Designing a minibinder against a cupin domain

A binder at this site faces a mixed chemical problem. Aromatic and aliphatic side chains lie among acidic and basic ones, and covering the first kind risks stripping water from the second. The target was an (S)-ureidoglycine aminohydrolase cupin domain-containing protein from Pseudomonadota, and the binder had 73 residues. All structures and outcomes here are model predictions, untested by experiment.

Target sequence: MGVLNLKKLPEIAEDQLEDWGAVPEPIDSEPSLLRGLTLAENEDGSEVGVWTCTPGKWRRKIQDAEMCYFTHGSCTYTDEQGNVTEINAGDMVYFPAMSLGIWEIKEHSRNAYITYKSK

Starting binder: VRIGYRRYKAPLKQLQVLVRDPDGRIIISFAGFEDNYALATPQDRATAREILRTYGAALIPPELRAFVERVAQ

Co-folded model of the target and the binder:
Amino acid sequence: MGVLNLKKLPEIAEDQLEDWGAVPEPIDSEPSLLRGLTLAENEDGSEVGVWTCTPGKWRRKIQDAEMCYFTHGSCTYTDEQGNVTEINAGDMVYFPAMSLGIWEIKEHSRNAYITYKSK
Amino acid sequence: VRIGYRRYKAPLKQLQVLVRDPDGRIIISFAGFEDNYALATPQDRATAREILRTYGAALIPPELRAFVERVAQ
Repeated sequence: MGVLNLKKLPEIAEDQLEDWGAVPEPIDSEPSLLRGLTLAENEDGSEVGVWTCTPGKWRRKIQDAEMCYFTHGSCTYTDEQGNVTEINAGDMVYFPAMSLGIWEIKEHSRNAYITYKSK
Repeated sequence: VRIGYRRYKAPLKQLQVLVRDPDGRIIISFAGFEDNYALATPQDRATAREILRTYGAALIPPELRAFVERVAQ
């Protein structure tokens, strides 16, 4: 597999992203909707891609460590200890493996992500 | 009532269990990892137990039964 290039991530139209449907564990009556694109998927199970999410609150269980760089949006992630991480466009955020928390997506949000096994 | 599931690929990697009424409306759902039950919450366990109590194991598709029973523990 060679170099994979996704040009101009912030400018990719939503309809060019794959419909991933509603989030798995919505808290609100109208669930957040996901769209995304997998750029690379490796043999060790690591993955690189993009996801977008519409406003709403949802529980996010994070099994593998994940780094996200947000190109758009505004959200918070609240962990089980009550620690709130505020995230805006331009921010890079790291989630340790086995993170349990709640997303609150305040504005339509977009990020680039990598998931990977950590020790 | 129909009990089904949806698999999410990375970055989510979860199995969502769905209970639908005859009109197709989702009336119960929860999600978790088939290979990692350490993230199952007390609410997930209560929901899995409710599904088993209300509908019985026989209505759960065979491929889901172990997952639901394991979460209910």

Each mutant was made from, and compared with, the best binder so far, called the parent.

1. The first mutant was Gly4Asp + Leu12Phe. Binder Gly4, in the first strand, had no steady partner, while Leu12, in the following loop, lay against target Pro24, Leu34, Trp58 and Arg60. The modelled interaction got stronger, and this mutant became the parent. Phe12 gave up target Pro24 but reached Trp20 and Trp51, whereas Asp4 made no lasting contact. The larger ring probably suited this tryptophan-rich pocket better.

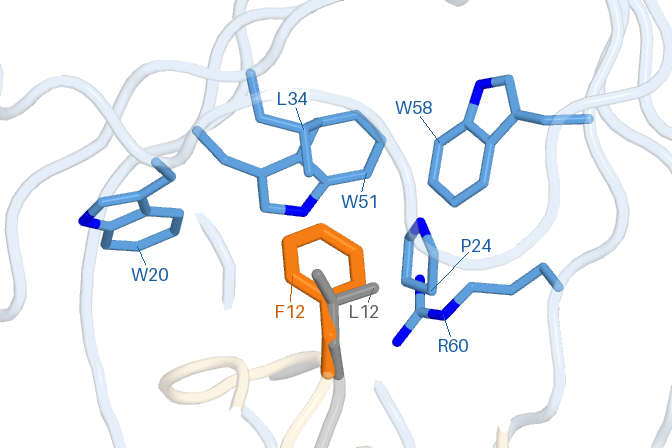
Leu12Phe, with the old side chain gray, the new one orange, and target residues including Trp20, Trp51 and Trp58 blue. These views use one predicted model apiece and draw its polar contacts as dashes; the discussion ignores those that don't recur across predictions.

2. Phe12Leu + Phe33His restored the leucine and altered a binder loop residue that rested on target Lys61 and Gln63. Predicted affinity decreased, so the parent was kept. His33 retained both neighbours, but Leu12 touched only target Pro24, Trp58 and Arg60. Poorer filling of the pocket was a plausible cause, although the more polar histidine may have contributed.

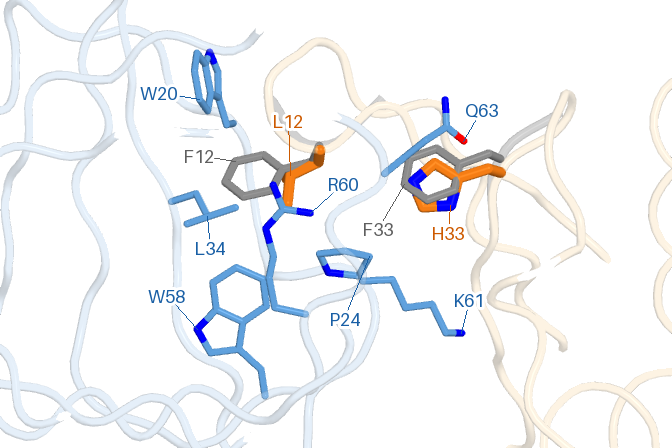
Phe12Leu + Phe33His, with target residues including Trp20, Trp58, Lys61 and Gln63.

3. Next came Ala10Leu + Lys13Ala. In the binder, loop residue Ala10 sat against target Glu47, and Lys13, in the second strand, grazed target Gly45. The modelled interaction became much weaker. No reliable binding arrangement emerged, so contacts could not explain the loss. Leucine may have been too bulky, or the lysine's charge may have mattered.

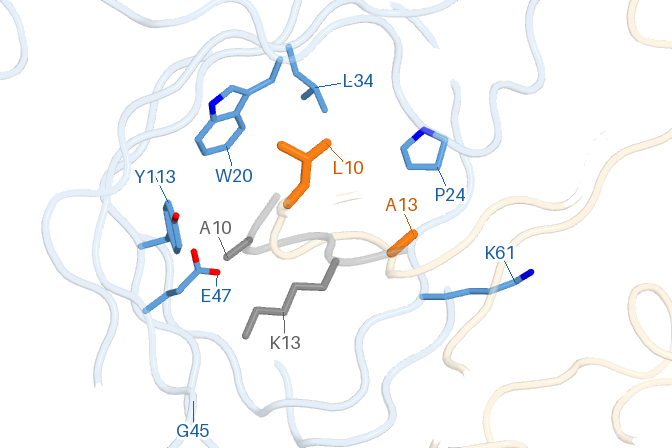
Ala10Leu + Lys13Ala, with target residues including Gly45, Glu47 and Tyr113.

4. Arg6Tyr + Ala31Lys changed the binder's first and third strands. Arg6 had hydrogen-bonded to the backbone of target Trp20; Ala31 had touched target Pro24 and Glu25 and bonded through its own backbone to Lys61. Predicted affinity fell sharply. The binder could not be placed with confidence, leaving a lost arginine bond or crowding by the long lysine as conjectures.

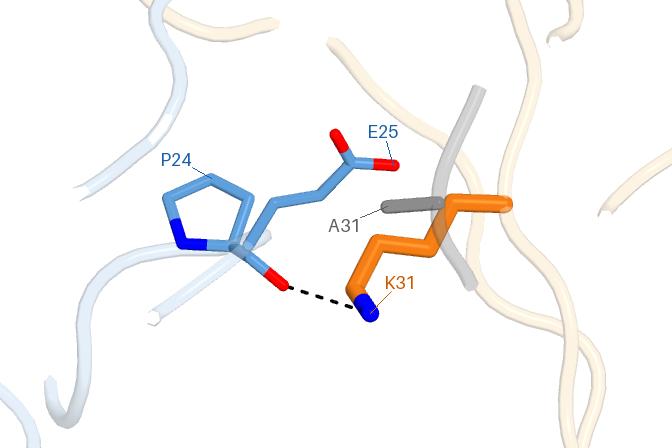
Ala31Lys beside target Pro24 and Glu25.

5. In Pro11Gly + Gln16Ala, the outgoing proline had nestled against target Trp20 and Tyr113, its backbone bonded to Arg60. Binder Gln16 had hydrogen-bonded to the backbone of target Pro24. A large decrease in predicted affinity followed, and the complex was too uncertain to interpret. Glycine would be expected to loosen the loop and remove nonpolar surface, while alanine lacks a hydrogen-bonding side chain.

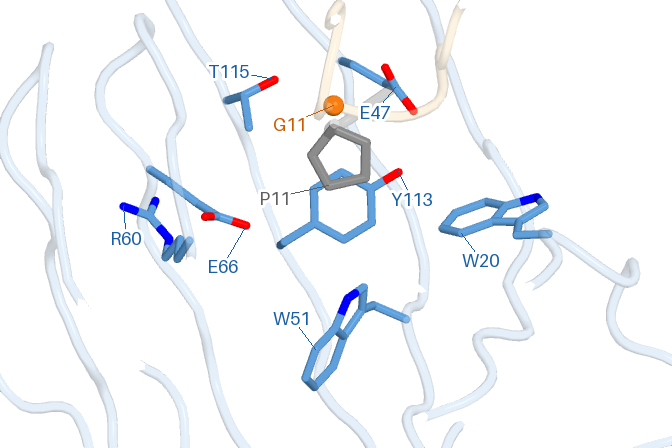
Pro11Gly, with target residues including Trp20, Arg60 and Tyr113.

6. Tyr8Phe + Gln16Glu largely preserved side-chain shape. Binder Tyr8 had lain along target Ala22, Val23 and Pro24, bonding to the Ala22 backbone as Gln16 did to that of Pro24. The modelled interaction weakened greatly. Both hydrogen bonds vanished, and binder Arg6 shifted from target Trp20 to Ala22 and Val23. Each change removed a donor, and Glu16 also brought negative charge near target Glu25; either effect could have been responsible.

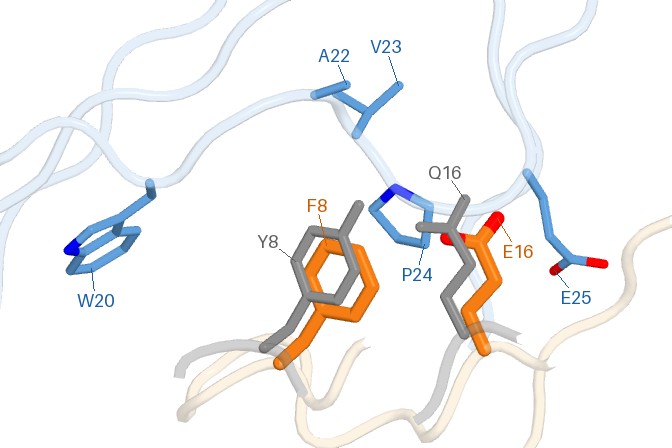
Tyr8Phe + Gln16Glu alongside target Trp20, Ala22, Val23, Pro24 and Glu25.

7. Lys13Phe + Asn36Ala replaced the lysine that brushed target Gly45 and a loop asparagine that hydrogen-bonded to target Gln63 and touched Met98. Predicted affinity dropped steeply. Phe13 found no steady partner, and Ala36 kept its neighbours without the bond, although binder Asp35 gained one to target Gln63. Binder Tyr8, Gln14 and Leu39 also lost some packing, suggesting a wider loosening.

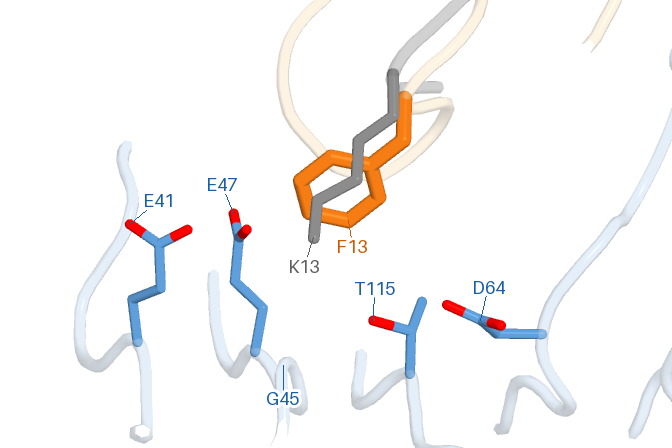
Lys13Phe, with target residues including Gly45, Glu47 and Asp64.

8. Phe33Asn + Asp35Glu altered a single binder loop, where Phe33 had covered target Lys61 and Gln63 and Asp35 had scarcely reached Gln63. The result was a far weaker modelled interaction. Asn33 hydrogen-bonded to target Gln63 but left Lys61, and Glu35 only skimmed target Lys117. A small amide may have been a poor substitute for a broad ring against the lysine.

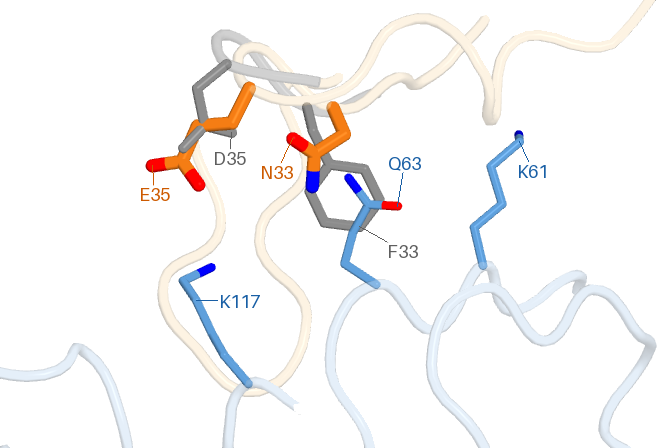
Phe33Asn + Asp35Glu near target Lys61, Gln63 and Lys117.

9. Lys9Gly + Phe33Tyr removed a loop lysine paired with target Glu18 and added a hydroxyl to the ring lying on target Lys61 and Gln63. Predicted affinity decreased greatly. Tyr33 kept that packing and gained hydrogen bonds to target Arg60 and the Lys61 backbone, but Gly9 had no stable contact. The lost salt bridge and a floppier loop were possible causes, though tyrosine could also have carried a cost.

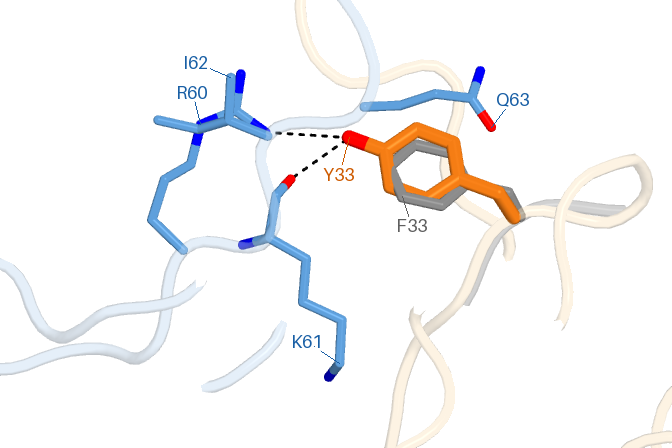
Phe33Tyr with target Arg60, Lys61, Ile62 and Gln63.

10. Arg6Asn + Phe33Tyr combined the same ring change with shortening of the binder residue bonded to the backbone of target Trp20. The modelled interaction got much weaker. Tyr33 bonded to the target backbone at Lys61 and Gln63, but Asn6 lost steady contact, and binder Pro11 lost its bond to target Arg60. Asparagine was probably too short, yet tyrosine, common to this mutant and the previous one, could not be cleared.

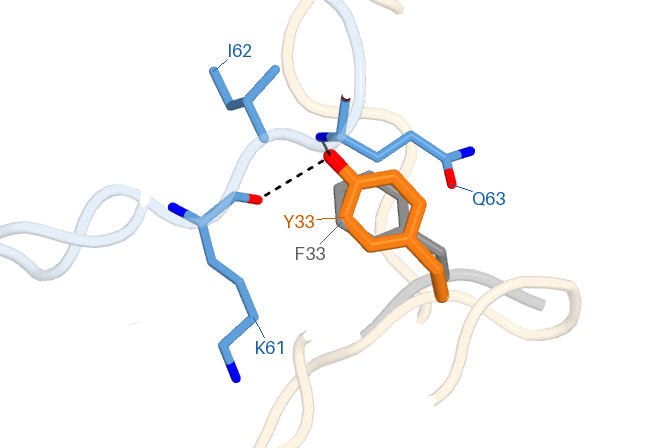
Phe33Tyr with target Lys61, Ile62 and Gln63.

11. In Gln14Glu + Thr47Asn, the second-strand glutamine had touched target Pro24 and hydrogen-bonded to Glu25, while the helical threonine had no regular partner. Predicted affinity increased, and both changes were carried into the new parent. Glu14 formed a salt bridge with target Lys61, which presumably outweighed its closeness to the like-charged Glu25. Binder Lys13 and Asp35 gained bonds to target Gln63, and Phe33 reached target Ile62. Asn47 made no steady contact.

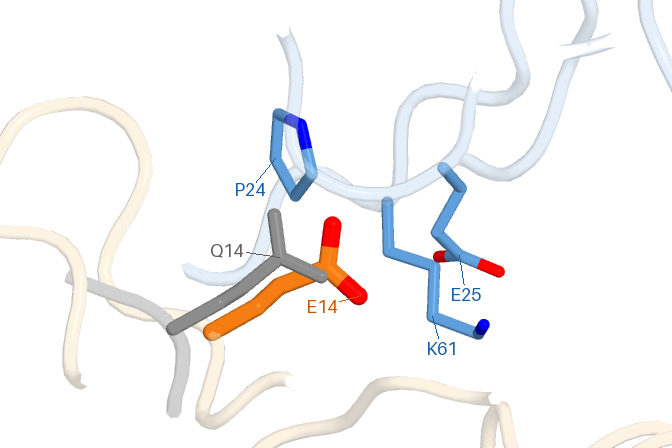
Gln14Glu among target Pro24, Glu25 and Lys61.

12. Lys9Arg + Phe12Leu changed the lysine that paired with target Glu18 and leaned on Trp20, along with the ring in the tryptophan pocket. The modelled interaction weakened. Arg9 preserved the lysine's contacts and added a bond to target Thr38, but Leu12 missed target Trp20 and Trp51, and binder Glu14 lost its salt bridge. As in mutant 2, the smaller pocket residue was the likelier cause.

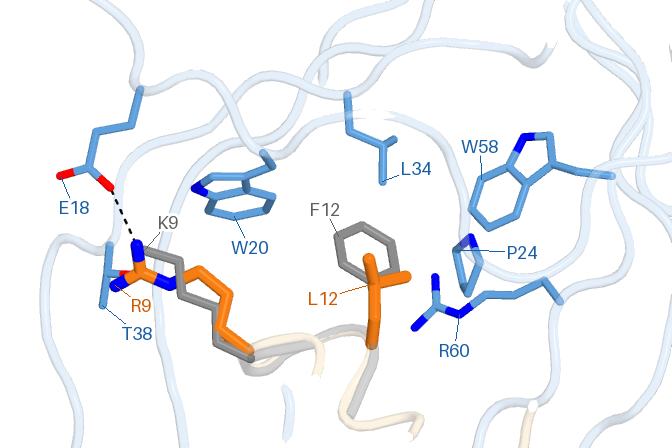
Lys9Arg + Phe12Leu, with target residues including Glu18, Trp20, Thr38 and Trp58.

13. Ala10Thr + Asp44Tyr enlarged the alanine beside target Glu47 and replaced a helical aspartate that bridged to target Lys61 near Glu25. Predicted affinity was far lower. With no dependable structure, the cause stayed open. Tyrosine cannot form the salt bridge, and branched threonine, like leucine earlier, may not have fitted at binder position 10.

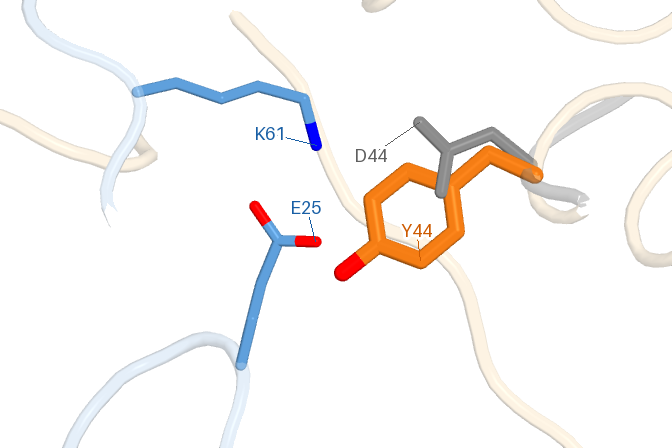
Asp44Tyr laid onto the parent's pose, with target Glu25 and Lys61.

14. Phe33Gln + Ala38Val exchanged the ring spanning target Lys61, Ile62 and Gln63 and a loop alanine in glancing contact with target Met98. The modelled interaction became far weaker, and the binder's position was uncertain. Loss of the ring would agree with mutant 8, but the extra bulk of valine could not be excluded.

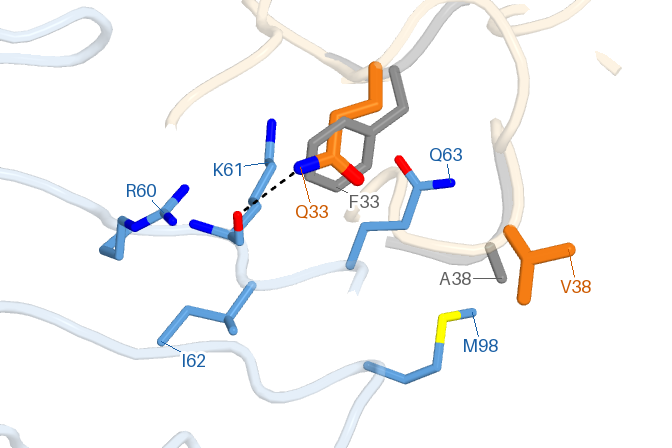
Phe33Gln + Ala38Val, with target residues including Lys61, Ile62, Gln63 and Met98.

15. Arg6Glu + Pro11Val changed binder residues that both met target Trp20, the arginine by a hydrogen bond and the proline by packing. Predicted affinity decreased by a wide margin. No trustworthy complex was available to inspect, but glutamate cannot replace arginine as a donor, and valine lacks the ring that may have held the loop in shape.

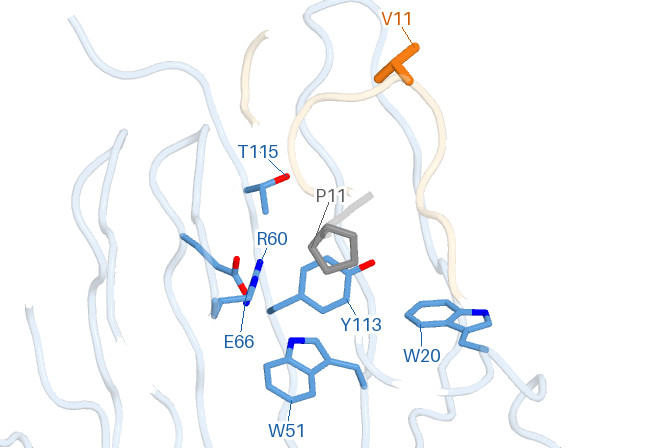
Pro11Val laid onto the parent's pose, with target residues including Trp20, Arg60 and Tyr113.

16. Lys13Thr + Glu14Arg altered adjacent strand residues. Binder Lys13 had bonded to target Gln63 and paired with Asp64, close to Lys117, while Glu14 had paired with target Lys61. The modelled interaction was much weaker, with no convincing placement of the binder. Both salt bridges were presumably lost, and arginine may have been repelled by target Lys61 despite the nearby Glu25.

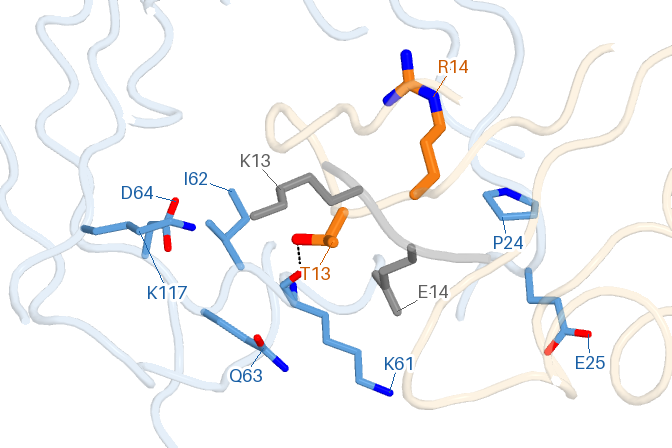
Lys13Thr + Glu14Arg, with target residues including Glu25, Lys61, Gln63 and Asp64.

The best design was mutant 11, carrying Gly4Asp + Leu12Phe + Gln14Glu + Thr47Asn. Its predicted affinity was far above that of the starting binder, and its interface was modelled with confidence.

Final binder: VRIDYRRYKAPFKELQVLVRDPDGRIIISFAGFEDNYALATPQDRANAREILRTYGAALIPPELRAFVERVAQ

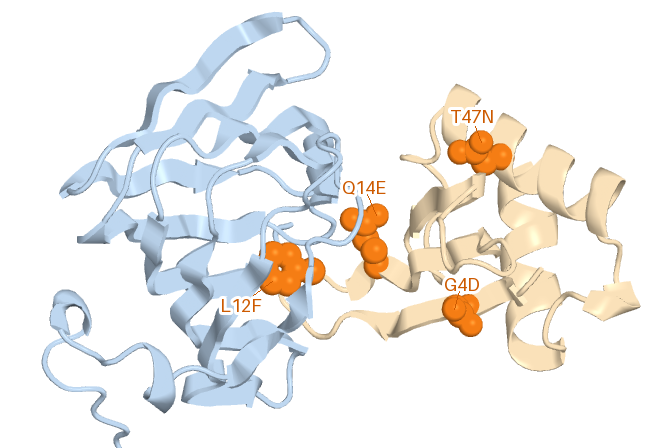
The whole final complex, with the target pale blue, the binder pale orange and side chains that differ from the start as orange spheres.

Because changes came in pairs, the preference at any single position remains an inference. The predictions favored a binder loop with a positive residue at 9 for target Glu18, a small one at 10, proline at 11, and phenylalanine at 12 among the target's tryptophans. They also favored hydrogen-bond donors, binder Arg6, Tyr8 and Gln16, along the target backbone from Trp20 to Pro24. Around target Lys61, the preferred binder offered acids at 14 and 44, alanine at 31 and phenylalanine at 33, while its Lys13 paired with target Asp64.

The predictions disfavored mutants that removed these donors or charge pairs, enlarged binder Ala10 or Ala31, or put a more polar residue at 33. Even newly formed hydrogen bonds did not ensure higher predicted affinity when existing contacts were given up.